# Mutations in a minibinder against a Halobacteriales DNA methyltransferase

The binder covered a surface of strands and loops, with many acidic side chains among small and hydrophobic ones, on methylated-DNA–protein-cysteine methyltransferase from Halobacteriales. All structures and effects on binding came from prediction, not measurement, and are best read as informed guesses.

Target sequence: MDAGIYALASTYLDRYVQLGVAGDRVIDVSFPKDPDEDARDDHPLFERLSAYFEGVEDDFADVAVGLTMPTNQRAVLEKVREVGYGEQVTVETLTRMTPGLDADEEADRQLARTALAENPVPLLVPDHCVRDAPSGAPPDVEQKLRSLEGL

Starting binder (73 residues): MSPREQINQLGDTMLRFIENGDPFSEEGLELKADVIRAIRELEAMDNLTREQESTLRFLKRVFRRYLRMLARQ

The binder met the target through its second helix, including L29, K32, R37 and R40, and its third, including F63, R64, L67, L70 and A71. Each mutant was made from and compared with the template, the best design up to that point.

## R40K/T55V

Carrying R40K/T55V, the binder was predicted to bind far worse than the template. Its R40, in helix 2, had formed a salt bridge with target D28 and hydrogen bonds to the backbone of target V29, N119 and G136; its T55 had no stable contact. The mutant could not be placed reliably. Lysine offers fewer hydrogen-bonding directions than arginine, a plausible cause, although T55V was not excluded.

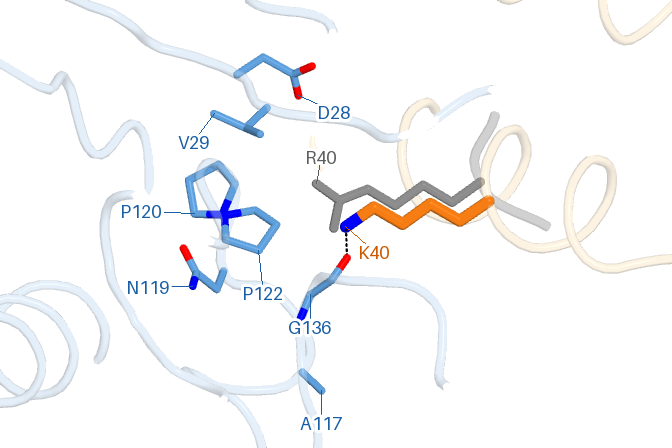
R40K near target D28, V29, N119 and G136, with the old side chain gray, the new one orange and target residues blue. In every panel, a dashed line is a polar contact in that particular model; a bond that most other predictions lack is treated as absent in the text.

## R40N

The binder with R40N was a far weaker predicted hit than the template. It adopted a different pose, with N40 against target D2 and A3 and hydrogen-bonded to the latter's backbone. Short, neutral asparagine apparently could not replace arginine as an anchor.

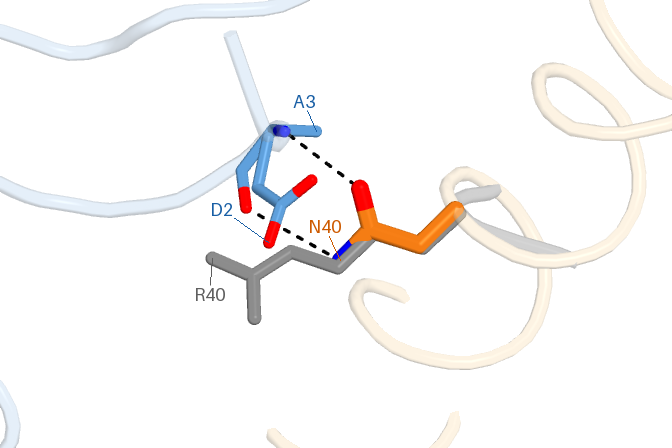
R40N near target D2 and A3, with the old binder laid onto the new pose.

## R64E

R64E was a heavy loser for predicted binding. Binder R64, in helix 3, had rested on target I5 and paired with target D36 and D38. Glutamate yielded no dependable pose, probably because this acidic loop repelled it.

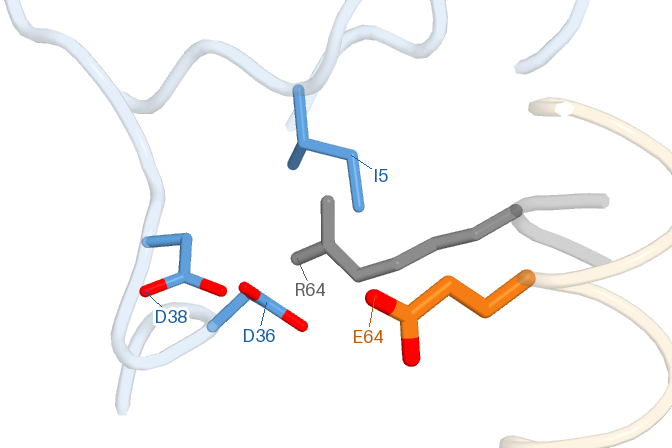
R64E near target I5, D36 and D38.

## A44E

The modelled interaction of the A44E mutant gained strength over the template. Alanine at this helix 2 position had made no lasting contact, whereas glutamate reached target R15 in a salt bridge and lay against target P138. The added charge pair likely explained the gain, and A44E entered the template.

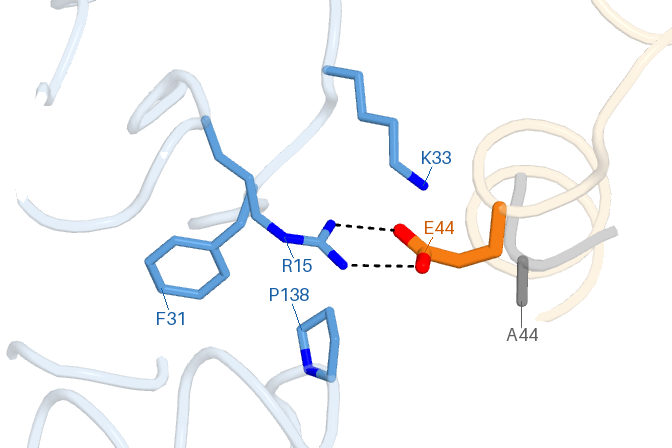
A44E near target R15 and P138.

## I36V/R37Q/Y66M

With I36V/R37Q/Y66M, the binder was expected to bind much worse than the template. Binder position 36 stayed in marginal contact with target D28, but Q37 lost the salt bridge to target E118, and M66 lost the hydrogen bond to target T68 and only grazed target I27. The unchanged binder R40 also lost its pairing with target D28. These polar losses probably mattered, but no mutation could be singled out.

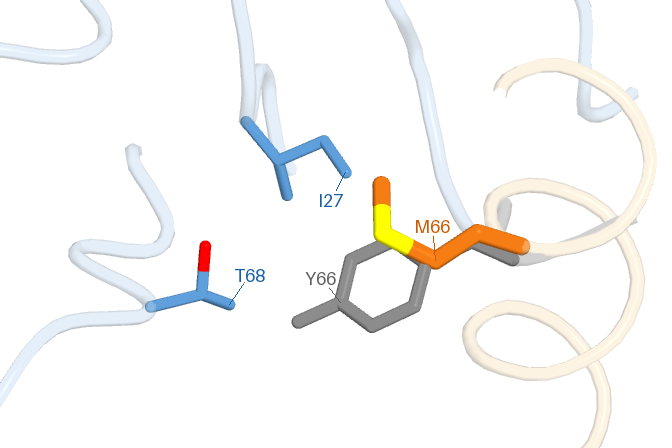
Y66M near target I27 and T68.

## K32Y/A33N/L70V

The K32Y/A33N/L70V binder was a weaker predicted hit than the template. Its Y32 still touched target T68 but lacked the lysine's hydrogen bonds, while its N33 gained one to target E118. The shorter V70 contacted target A22 instead of I27 and T68. Binder Y66 also lost its hydrogen bond to target T68, so a looser hold around that residue may have outweighed the gains.

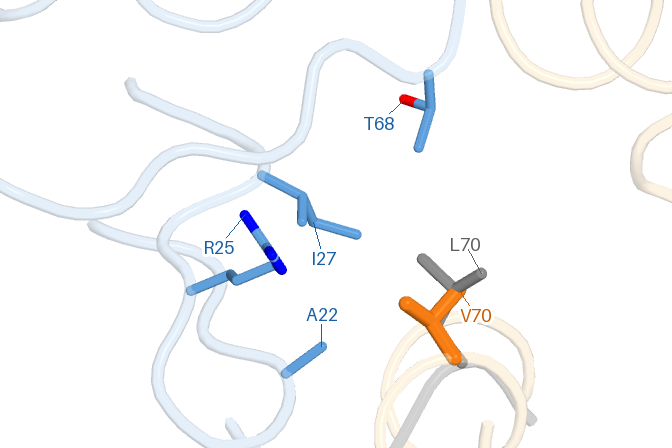
L70V near target A22, I27 and T68.

## E44L

For predicted binding, E44L was a major loser. Leucine kept neither the salt bridge to target R15 nor the contact with target P138, suggesting that this position benefited from negative charge rather than mere bulk.

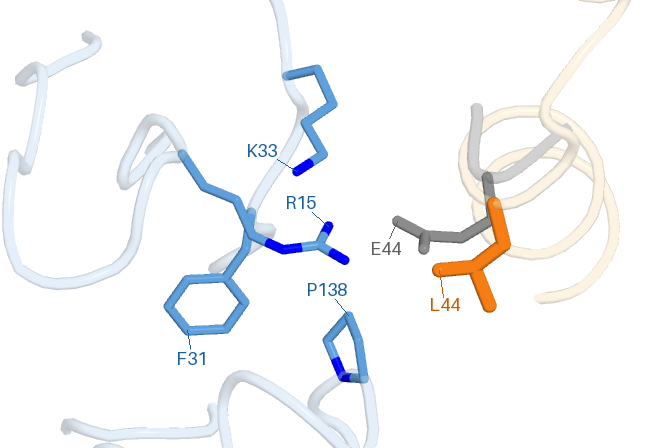
E44L near target R15 and P138.

## R68K

The computed interaction of the R68K mutant kept the strength of the template. Both side chains, in binder helix 3, leaned on target A3, a contact that apparently did not require arginine. The mutation was not retained.

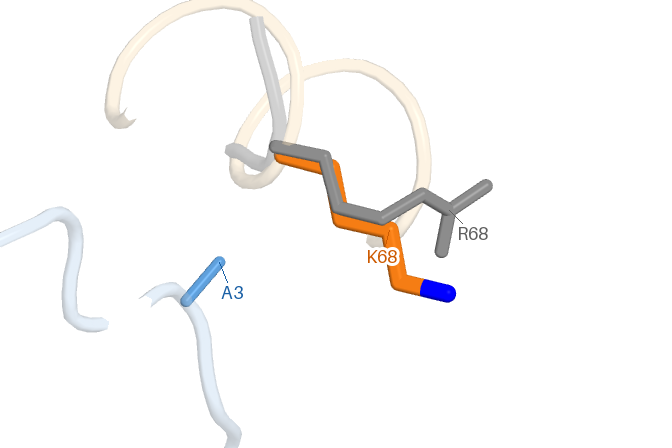
R68K beside target A3.

## I36K/R40T/E44Y

Carrying I36K/R40T/E44Y, the binder was predicted to bind far worse than the template. Its K36 formed a salt bridge with target D28, but T40 retained none of the arginine's network. Its Y44 contacted target F31 and P138 and hydrogen-bonded to the F31 backbone, giving up the pairing with target R15. The new contacts seemingly could not replace those of R40 and E44.

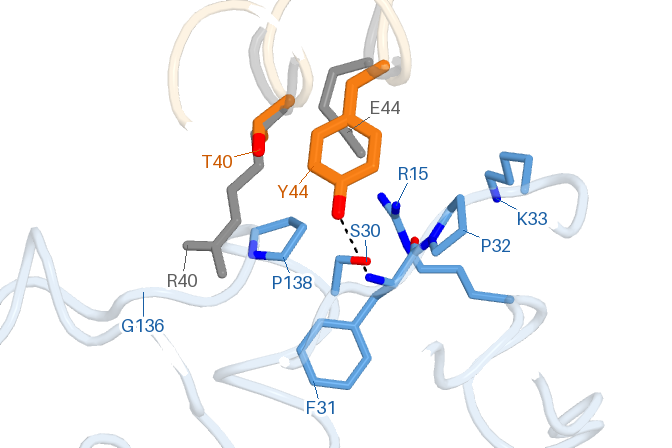
E44Y and R40T near target R15, F31, G136 and P138.

## K32Y

The binder with K32Y alone was a comparable predicted hit to the template and was not kept. Tyrosine only brushed target I27, D28 and T68, and the hydrogen bonds from binder positions 32 and 66 to target T68 disappeared. New contacts, binder K60 with target D36 and binder F63 with target I5, may have compensated. The decline of K32Y/A33N/L70V therefore probably involved A33N or L70V.

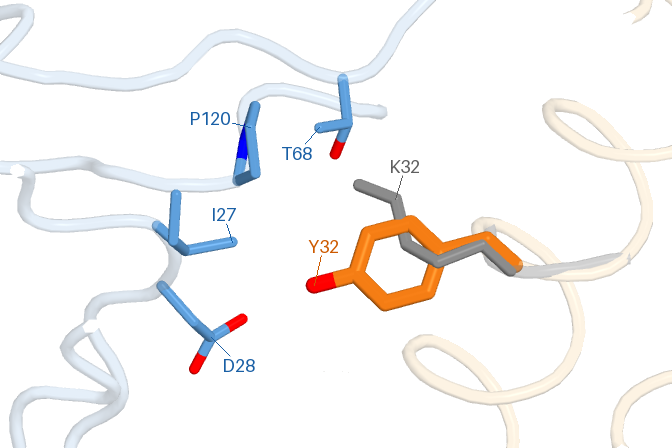
K32Y near target I27, D28 and T68.

## L29I/D34G

L29I/D34G was a winner for predicted binding and joined the template. In binder helix 2, I29 covered target T68, M69 and P70 as leucine had, and position 34 made no steady contact before or after. Elsewhere, binder R64 gained a salt bridge to target E37 and binder L67 reached target I5. The mutated residues' own contacts did not explain the gain.

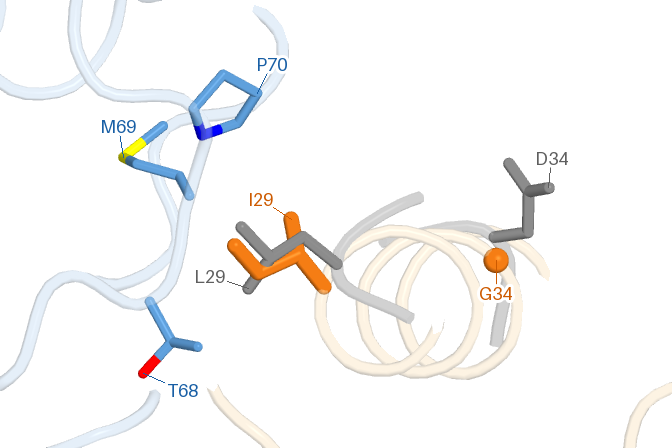
L29I and D34G, with target T68, M69 and P70.

## R64L

The modelled interaction of the R64L mutant was about as strong as that of the template, which was kept. Leucine skimmed target G4 and I5 and abandoned the salt bridges to target D36, E37 and D38, while binder K60 paired with D36, perhaps compensating. The earlier R64E result thus seemed to reflect repulsion more than a need for arginine.

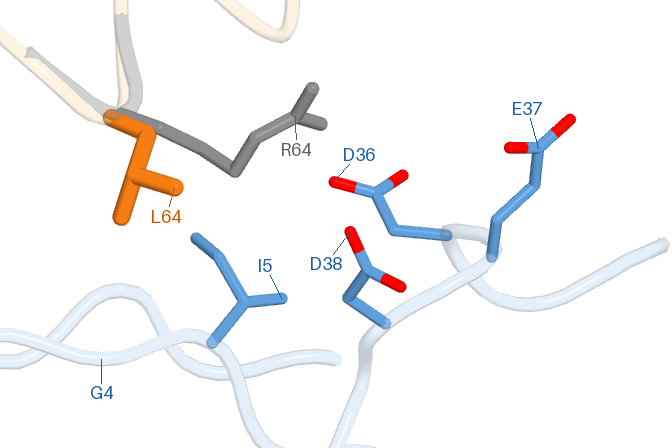
R64L near target G4, I5, D36, E37 and D38.

## I29K/A33L/E44R

With I29K/A33L/E44R, the binder was expected to bind much worse than the template, and no trustworthy pose emerged. In the template's pose, binder K29 would bring charge to target M69 and P70, L33 would add bulk near target E118, and R44 would face the like-charged target R15. Any of these could have contributed.

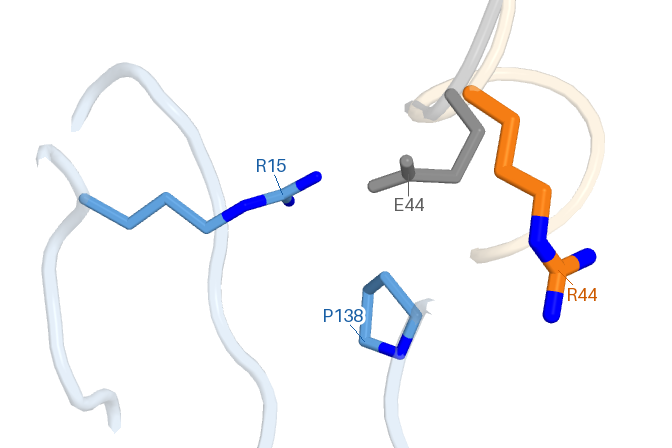
E44R near target R15 and P138, with the mutant laid onto the earlier design's pose.

## R64K/R68Y

The R64K/R68Y binder was a comparable predicted hit to the template and was not adopted. Its K64 preserved the contact with target I5 and the salt bridges to target D36 and D38, though not E37. Its Y68 lay against target A3 as arginine had. Both positions appeared tolerant of these replacements.

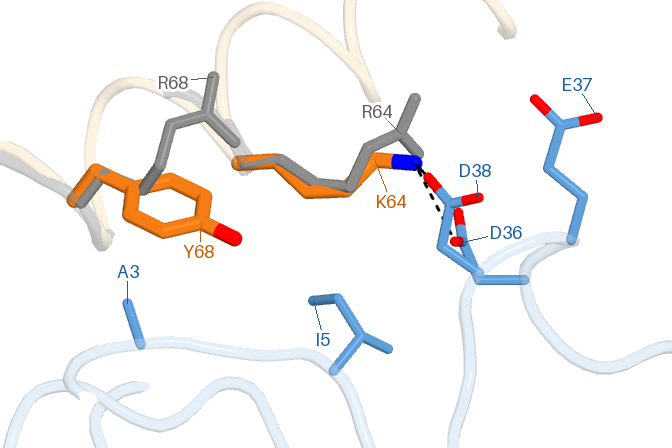
R64K and R68Y near target A3, I5, D36, E37 and D38.

## P23S/K32N

P23S/K32N was a substantial loser for predicted binding. Binder S23, in a loop, lost the proline's faint contact with target T68, while N32 lost the hydrogen bond to that residue's backbone and hardly reached it. Binder I29 also withdrew from target T68 and P70. Since tyrosine had been tolerated at position 32, the missing hydrogen bond was an insufficient explanation; a shorter side chain or a more flexible loop may have been responsible.

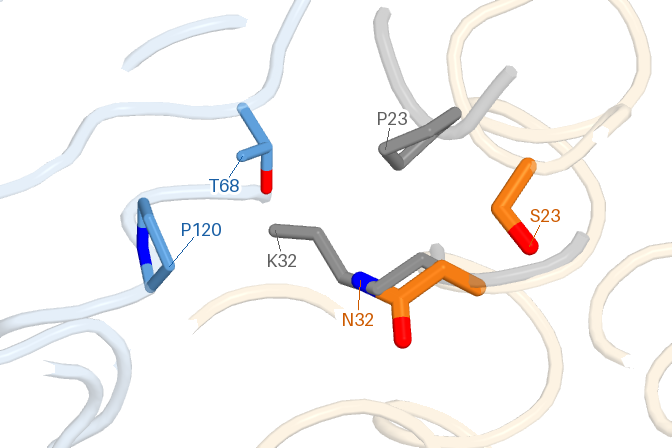
K32N and P23S, with target T68 and P120.

## R40S/K60N

The computed interaction of the R40S/K60N mutant lost much strength against the template. Binder N60 sat closer against target D36, but S40 made no stable contact, and binder R37 lost its salt bridge to target E118. Given the R40N result, removing the arginine was the likelier cause.

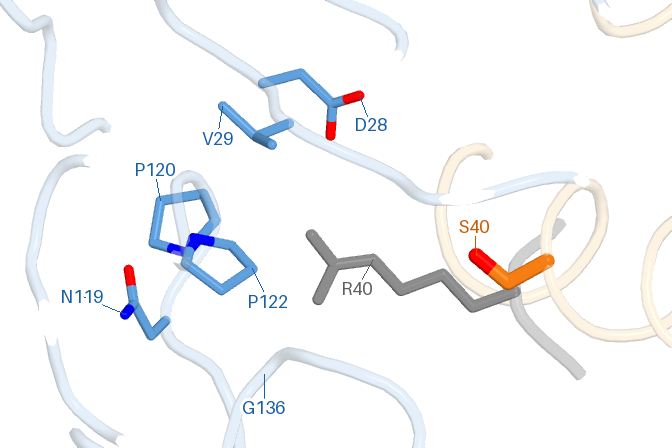
R40S near target D28, V29, N119, P120 and G136.

## E43Q/K60Y/R68E

Carrying E43Q/K60Y/R68E, the binder was predicted to bind better than the template, and it became the new template. Binder E43 had only grazed target P32; Q43 settled against it and hydrogen-bonded to target S30, removing a negative charge from an acidic neighborhood. Binder K60 had just brushed target D36, whereas Y60 spread over target I5, Q18 and D36 and hydrogen-bonded to Q18. Binder E68 kept only faint contact with target A3. The contacts pointed to Q43 and Y60, but neither was tested alone.

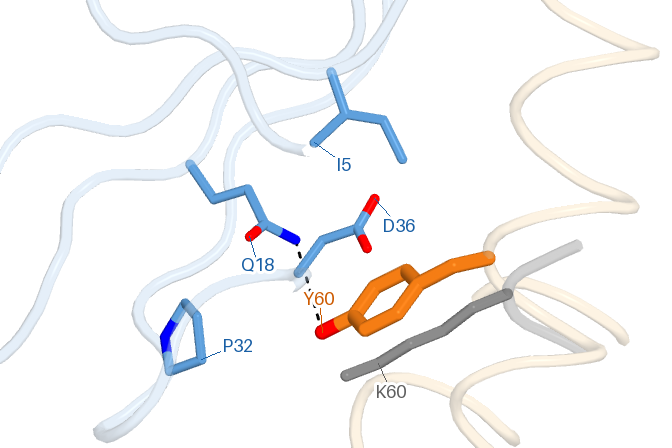
K60Y near target I5, Q18, P32 and D36.

## F63L

The binder with F63L was a comparable predicted hit to the template, so phenylalanine was retained. Binder position 63 exchanged contact with target D28 for target I5, while binder I36 moved against D28. An aromatic ring appeared unnecessary here.

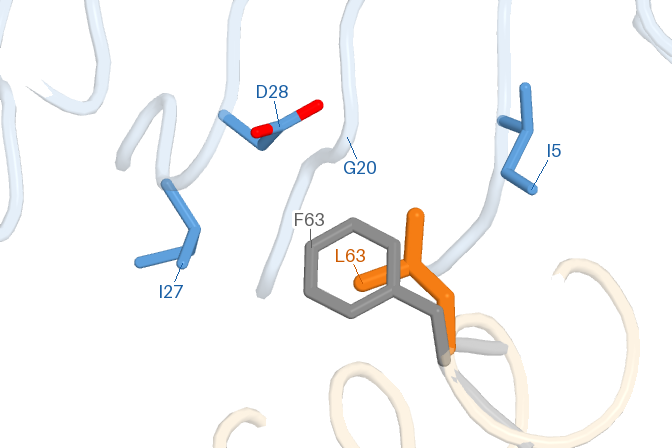
F63L near target I5, G20, I27 and D28.

## Final design and the target's preferences

The best design combined L29I, D34G, E43Q, A44E, K60Y and R68E. It had a confidently modelled interface and was predicted to bind far better than the starting binder.

Final binder: MSPREQINQLGDTMLRFIENGDPFSEEGIELKAGVIRAIRELQEMDNLTREQESTLRFLYRVFRRYLEMLARQ

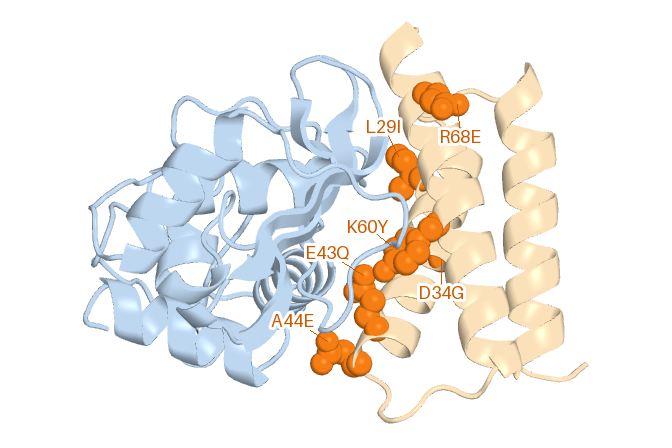
The final complex, with the target pale blue, the binder pale orange and side chains that differ from the start as orange spheres.

The predictions favored two charged anchors on binder helix 2: arginine at 40, bridging target D28 and the surrounding backbone, and glutamate at 44, facing target R15. Every mutant that replaced either had far weaker predicted binding. Binder R37 opposite target E118 and Y66 beside target T68 were kept, although neither was mutated alone.

Around these anchors, the favored binder had a branched hydrophobic residue at 29 over target M69 and P70, and leucines at 67 and 70 against target I27, with L67 never varied. It also carried a neutral hydrogen-bonding residue at 43 near target S30 and a tyrosine at 60 across target I5 and Q18, both introduced alongside R68E.

Binder position 32 accepted lysine or tyrosine, 63 phenylalanine or leucine, 64 a basic residue or leucine, and 68 every residue tried. The predictions argued most clearly against shortening R40, placing a hydrophobic residue at 44, or presenting an acid at 64 to the target's D36–D38 loop.